Binder substitutions against a YpoC-like domain-containing protein

Target, a YpoC-like domain-containing protein: MSGAAVFTSYVEKLKEKKVEIKGDRVDILRANPLAYDLSSEVLTDEFPWQETEGFVPVMFELWDELKEKMLPRFQTRKSRCEEDDMLQGIVSMIAMFYWIKGESVQTFEWEHIKQETFPVAPINWTERLEFILLKPTQYHCFIQLDELYTELKKQYGKYEALKKIRQQR

Starting minibinder: SEEEKRIIEQLKIEVAEALKTGTEEALKAVRKKVYKVLVAIHKGEEESEEKQRHLGTLLSLVNAINRRKLELQWEREAREGQ

Predicted complex (target, then binder):
Amino acid sequence: MSGAAVFTSYVEKLKEKKVEIKGDRVDILRANPLAYDLSSEVLTDEFPWQETEGFVPVMFELWDELKEKMLPRFQTRKSRCEEDDMLQGIVSMIAMFYWIKGESVQTFEWEHIKQETFPVAPINWTERLEFILLKPTQYHCFIQLDELYTELKKQYGKYEALKKIRQQR
Amino acid sequence: SEEEKRIIEQLKIEVAEALKTGTEEALKAVRKKVYKVLVAIHKGEEESEEKQRHLGTLLSLVNAINRRKLELQWEREAREGQ
Repeated sequence: MSGAAVFTSYVEKLKEKKVEIKGDRVDILRANPLAYDLSSEVLTDEFPWQETEGFVPVMFELWDELKEKMLPRFQTRKSRCEEDDMLQGIVSMIAMFYWIKGESVQTFEWEHIKQETFPVAPINWTERLEFILLKPTQYHCFIQLDELYTELKKQYGKYEALKKIRQQR
Repeated sequence: SEEEKRIIEQLKIEVAEALKTGTEEALKAVRKKVYKVLVAIHKGEEESEEKQRHLGTLLSLVNAINRRKLELQWEREAREGQ
């Protein structure tokens, strides 16, 4: 039973999935939520951690797309979604934690990620994500991940509003 | 199971007391108890309506604890912002 192993295995799949940083950011992030973090192209001015207000809302939009994809699957007899959809949601959330901090994702080791301090993250996010990672295809895990997203969106909105106020002074 | 029902009923009482006390220490202590039971039931191989009801109840308790913790943080920030 290893939620860390499930997370690591999925990240290795994303590392193999090269996506050029060219064109629409929504399409790029839909294809790979770590596309910018994995890119070796250092000459672009278009990095999520430098322009969070242009990228973080995209990740919330993409979560809404994943929800629409997963919801019908819970109507089947097995009442389970696809594991990779949930893992994409989790990795996208981790990426946002780093971006809002002003950094690219610094490590893909779960034990190191959970020790980080993030200025914007849901309450008790480590234990809540670890709970989800135990059985990510279960309906109540999907509900918990959606609650984490809702909380993150509210906290991000407050963070951005406060930042604007300080900048306007 | 009857043991699970008894444990969950006791946790409801302890959560209610911690919410009323309203300190971060009380909330942290009860959250750890609830989470331990939640994970134990979640890990179990049984898949039943009873299990789903128990998980739903325990998740509701965790959500209440988390909301109270957030309220305390906002109250602290409001006092310090004065």

All structures and outcomes here are computed predictions, and none has been tested by experiment.

1. Q: On binder helix 2, Arg31 rests against target Asn124 and forms a salt bridge with Glu127, while binder Lys43 touches target Leu134. What do R31K and K43L do together?

A: Predicted affinity is lower, and the binder cannot be placed reliably. Either substitution could be responsible. The starting design remains the parent, the best so far and the basis for the next design.

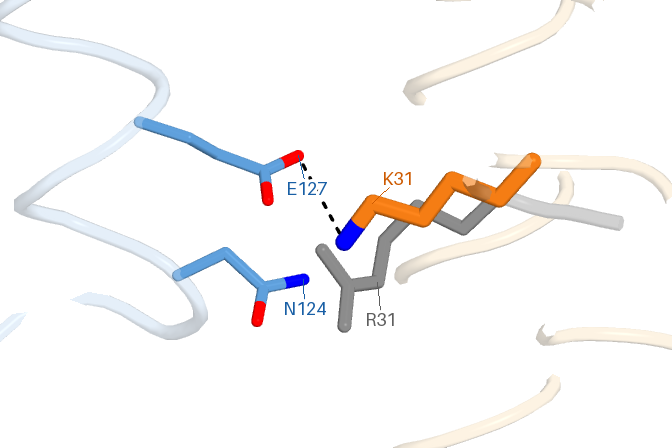
R31K beside target Asn124 and Glu127, with the old side chain gray, the new one orange and target residues blue. Throughout, dashed lines are the polar contacts of just the one model drawn; the text counts only contacts that most of the models share.

2. Q: Binder Tyr35 lies against target Glu127, and Gln73, on binder helix 3, grazes target Ile123. How does a design with Y35N and Q73K fare?

A: It is predicted to bind far better and becomes the parent. Both positions keep their contacts, while binder Arg67 gains a salt bridge with target Glu147 and binder Leu70 meets target Glu151. Helix 3 may sit more favorably, but neither substitution can be credited alone.

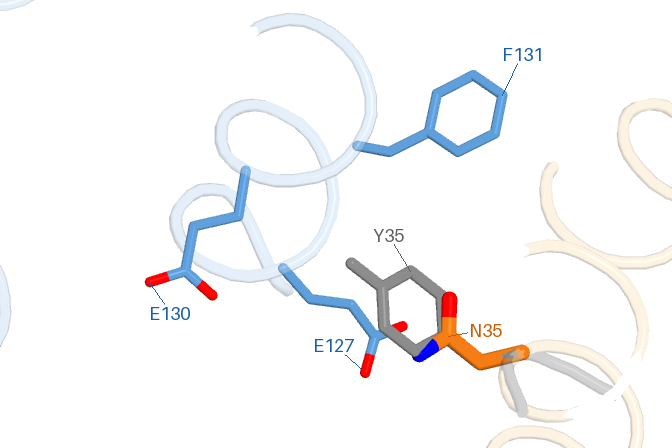
Y35N with target Glu127, Glu130 and Phe131.

3. Q: Binder Asn35 touches target Glu127, whereas binder Glu49, on helix 3, has no lasting target contact. What follows from N35R with E49Q?

A: Predicted affinity falls sharply. Arg35 forms a salt bridge with Glu127 and hydrogen-bonds to its backbone, but binder Lys69 loses a hydrogen bond to target Asn124. The new pairing may disturb the fit elsewhere, although E49Q could also contribute.

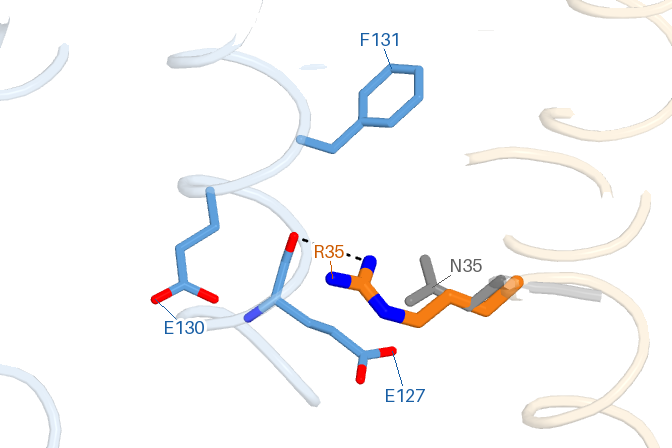
N35R with target Glu127, Glu130 and Phe131.

4. Q: His42, on binder helix 2, nestles against target Phe131, Leu134 and Lys135. It hydrogen-bonds to the Phe131 backbone and, through its own backbone, to Lys135. What does H42E do?

A: The modelled interface deteriorates severely, leaving no dependable binding arrangement. Glutamate probably fits poorly because it brings charge against nonpolar side chains and cannot donate a hydrogen bond to a backbone carbonyl.

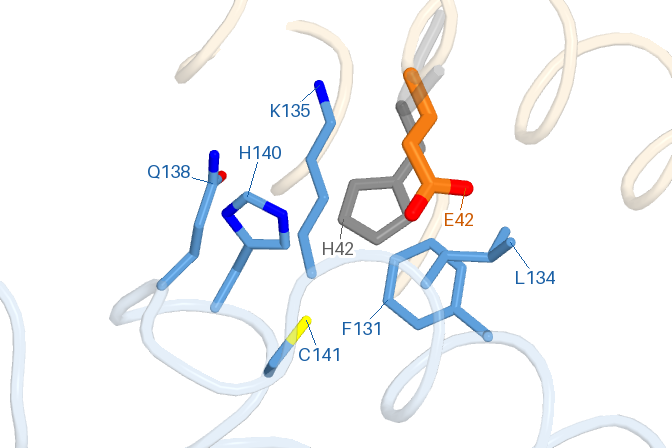
H42E laid onto the parent's pose, near target Phe131, Leu134 and Lys135.

5. Q: Binder Arg31 contacts target Asn124 and Glu127, and binder Leu70 contacts target Ile123 and Glu151. What happens with R31L and L70I?

A: Predicted affinity is much lower. Ile70 keeps the same partners, but Leu31 loses Glu127 and only brushes Asn124. The salt bridge from binder Arg67 to target Glu147 and the hydrogen bond from binder Lys69 to Asn124 disappear. Poorer contact at 31 or isoleucine's branching near the helix backbone could be the cause.

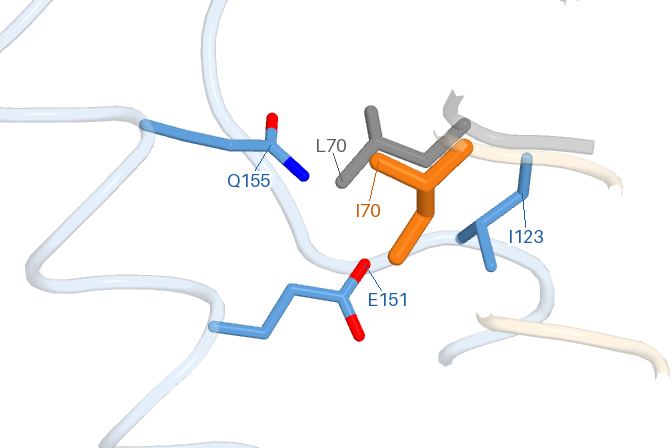
L70I with target Ile123, Glu151 and Gln155.

6. Q: Leu59, on binder helix 3, sits against target Phe131, His140 and Gln144. What is the effect of L59Q?

A: The design is predicted to bind far worse, and its position on the target becomes uncertain. A polar amide is probably a poor replacement for leucine against these rings, since burying it means giving up hydrogen bonds to water.

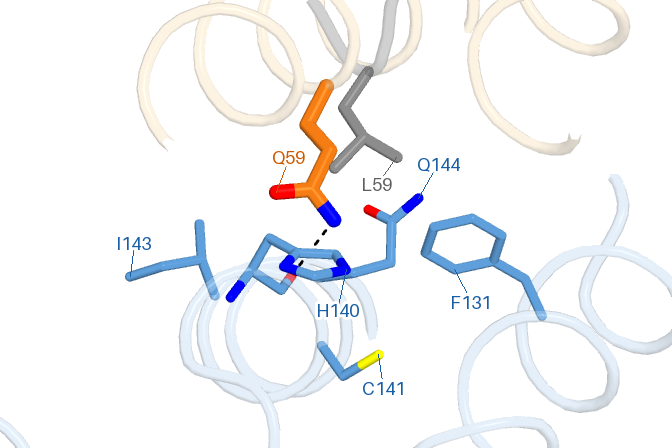
L59Q with target Phe131, His140 and Gln144.

7. Q: Binder Asn35 meets target Glu127, and binder Leu59 meets target Phe131, His140 and Gln144. How do N35W and L59M compare?

A: Predicted affinity is about the same, so the parent stays. Trp35 hydrogen-bonds to Glu127 and reaches target Arg128 and Phe131, while Met59 loses His140. Binder Val39 and Trp74 gain contact with target Phe131 and Lys154 respectively, but binder Gln52 loses its bond to His140, and binder Asn66 lets go of target Ile123 and Asn124. Gains and losses seem to cancel.

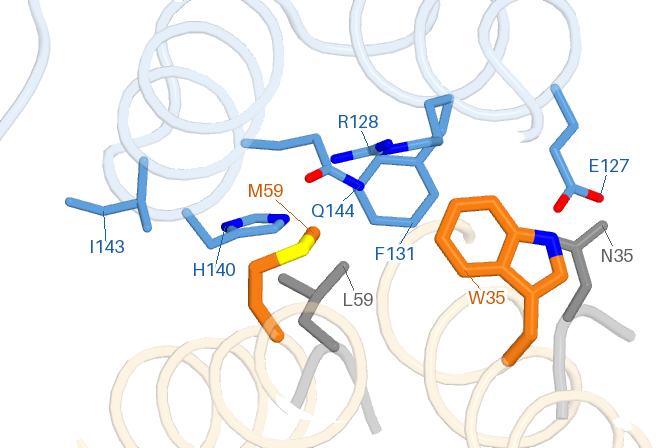
L59M and N35W with target Glu127, Arg128, Phe131, His140 and Gln144.

8. Q: Glu77, late in binder helix 3, forms a salt bridge with target Lys158. What does E77L change?

A: Predicted affinity falls steeply. Leu77 finds no steady partner, and binder Arg67 loses its salt bridge with target Glu147. The charge pair at 77 may help hold this end of the helix in place.

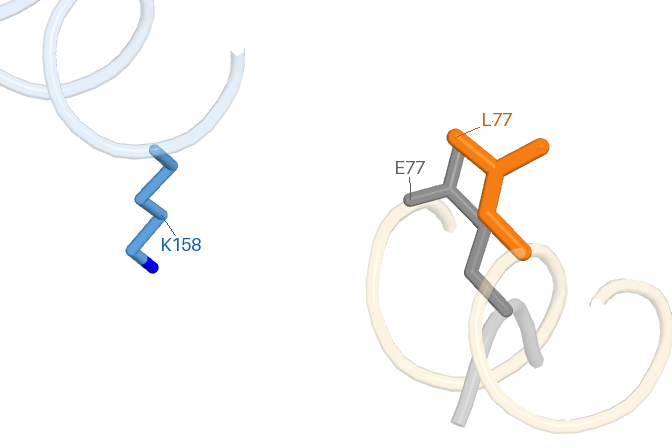
E77L with target Lys158.

9. Q: Binder Leu59 covers target Phe131, His140 and Gln144, and binder Trp74 leans on target Lys158. What comes of L59N with W74E?

A: The modelled interface deteriorates greatly, and no reliable placement emerges. Given L59Q, a polar residue at 59 could explain this alone, so the effect of W74E is unresolved.

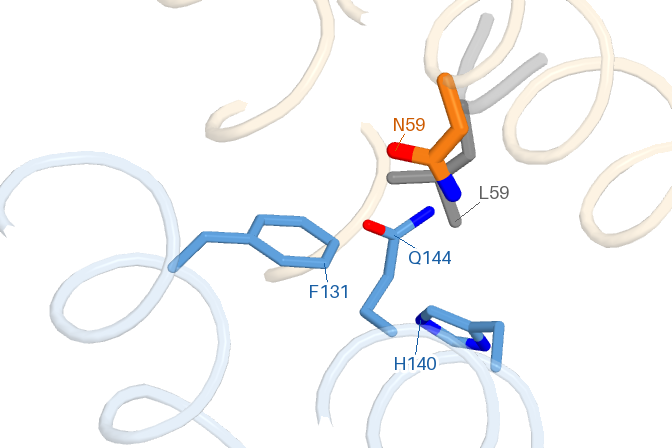
L59N with target Phe131, His140 and Gln144.

10. Q: Gln52, early in binder helix 3, hydrogen-bonds to target His140. How does Q52D fare?

A: Predicted affinity rises, and this design becomes the parent. Asp52 lies against Arg77 in a target loop and forms a salt bridge with it, while its backbone hydrogen-bonds to His140. The likely benefit is a new charge pair gained without abandoning His140.

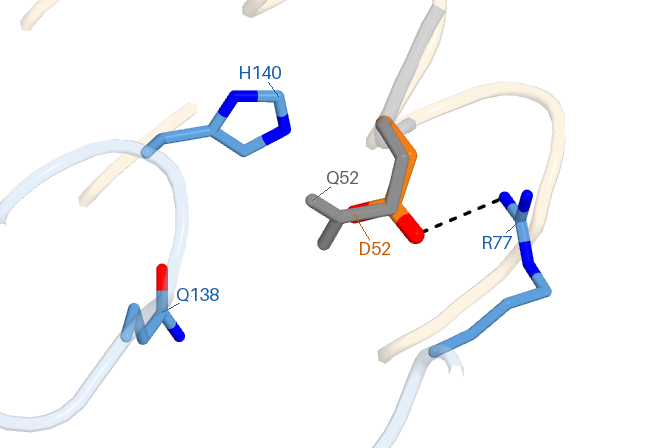
Q52D with target Arg77, Gln138 and His140.

11. Q: Asn66, on binder helix 3, touches target Ile123 and hydrogen-bonds to Asn124 in the same loop. What does N66R do?

A: Predicted affinity is far lower, with no trustworthy pose from which to read contacts. Arginine may be too long for this site, or its charge may be unwelcome near target Arg128.

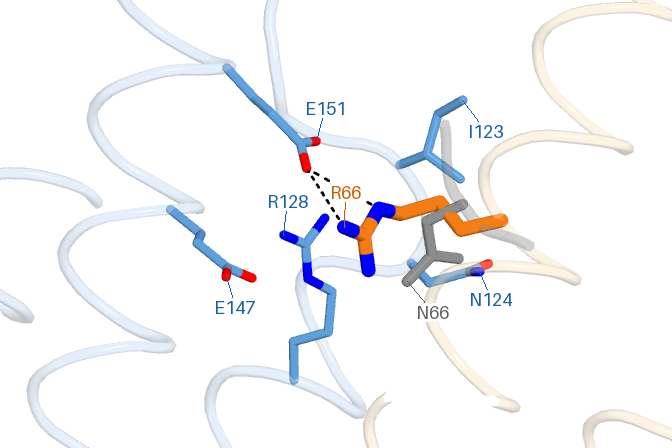
N66R with target Ile123, Asn124 and Arg128.

12. Q: Binder Asn35 contacts target Glu127, and binder His42 contacts target Phe131, Leu134 and Lys135. What results from N35K with H42V?

A: The design is predicted to bind much worse and cannot be positioned with confidence. Valine offers no side-chain hydrogen bond and suits helices poorly, which may matter. Lysine could also contribute, as the design with arginine at 35 fared badly too.

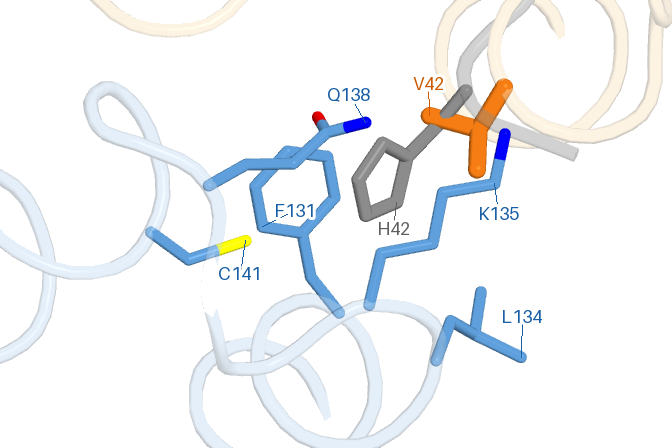
H42V laid onto the parent's pose, near target Phe131, Leu134 and Lys135.

13. Q: Binder Arg31 still touches target Asn124 and pairs with the charge of target Glu127. What happens with R31F?

A: The modelled interface improves, making this the parent. Phe31 rests on both residues and binder Asn66 gains contact with target Arg128, although binder Glu47 loses a salt bridge with target Arg80. The broad ring may provide packing that lysine and leucine cannot, though neither was tried alone.

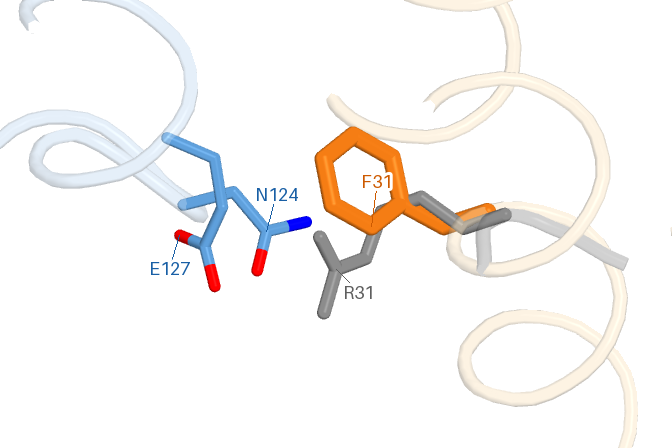
R31F with target Asn124 and Glu127.

14. Q: Binder His42 lies against target Phe131, Leu134 and Lys135 and bonds to the Phe131 backbone. What is the effect of H42Q?

A: Predicted affinity is essentially unchanged, and the parent is kept. Gln42 preserves the packing and its backbone bond to Lys135, trading the Phe131 hydrogen bond for one to target Gln138. Binder Gly44 loses its backbone bond to Lys135. The contrast with glutamate suggests that this site favors a neutral hydrogen-bond donor.

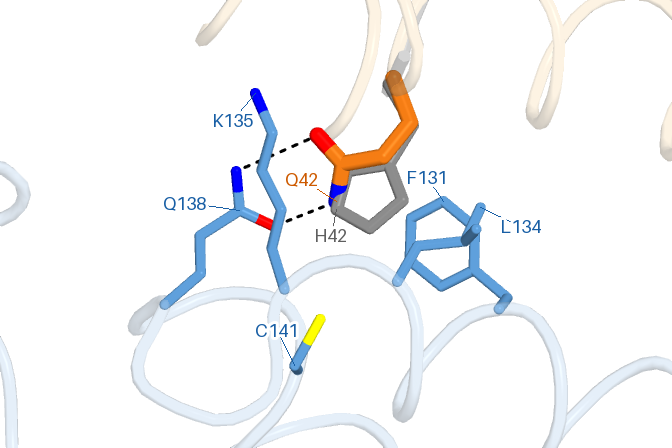
H42Q with target Phe131, Leu134, Lys135 and Gln138.

15. Q: Lys69, on binder helix 3, rests against target Ile123. What does K69M do?

A: The design is predicted to bind about as well, and Lys69 stays. Met69 still touches Ile123, while binder Asn63 loses a hydrogen bond to target Gln144. The contact at 69 probably depends more on a long, flexible chain than on charge.

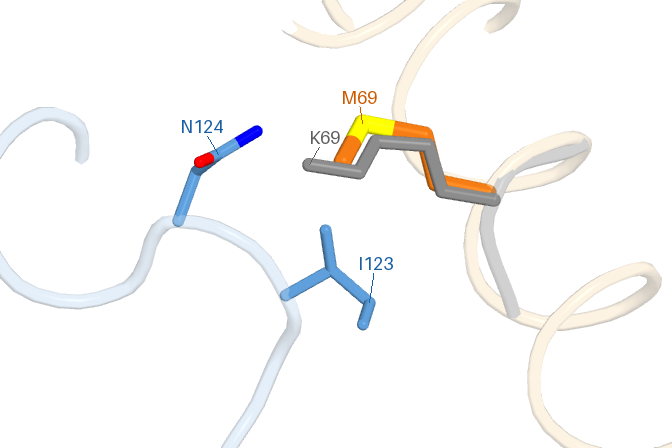
K69M with target Ile123 and Asn124.

The best design overall is design 13, which carries R31F, Y35N, Q52D and Q73K and is predicted to bind far better than the start.

Its sequence: SEEEKRIIEQLKIEVAEALKTGTEEALKAVFKKVNKVLVAIHKGEEESEEKDRHLGTLLSLVNAINRRKLELKWEREAREGQ

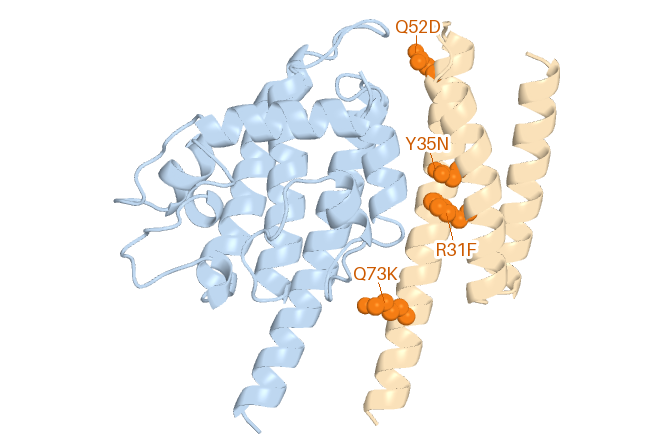
The whole final complex, with the target pale blue, the binder pale orange and side chains that differ from the start as orange spheres.

The predictions favor a binder that covers target Phe131 with Leu38, His42 and Leu59. Position 59 appears to need a hydrophobic side chain, with methionine tolerated alongside N35W, and position 42 a neutral polar one, histidine or glutamine. Near target Ile123 and Asn124, they favor phenylalanine over arginine at binder position 31 and a compact asparagine at 66, and accept lysine or methionine at 69. Binder Asn35 and Lys73 are supported only as a pair.

Charge pairs surround this center: binder Asp52 with target Arg77, binder Arg67 with target Glu147 and, where it was examined, binder Glu77 with target Lys158. The predictions argue against polar amides at 59, glutamate at 42, arginine at 66 and leucine at 77. Positive charge at 35, valine at 42 and lysine or leucine at 31 also look unfavorable, though each was seen only alongside another substitution.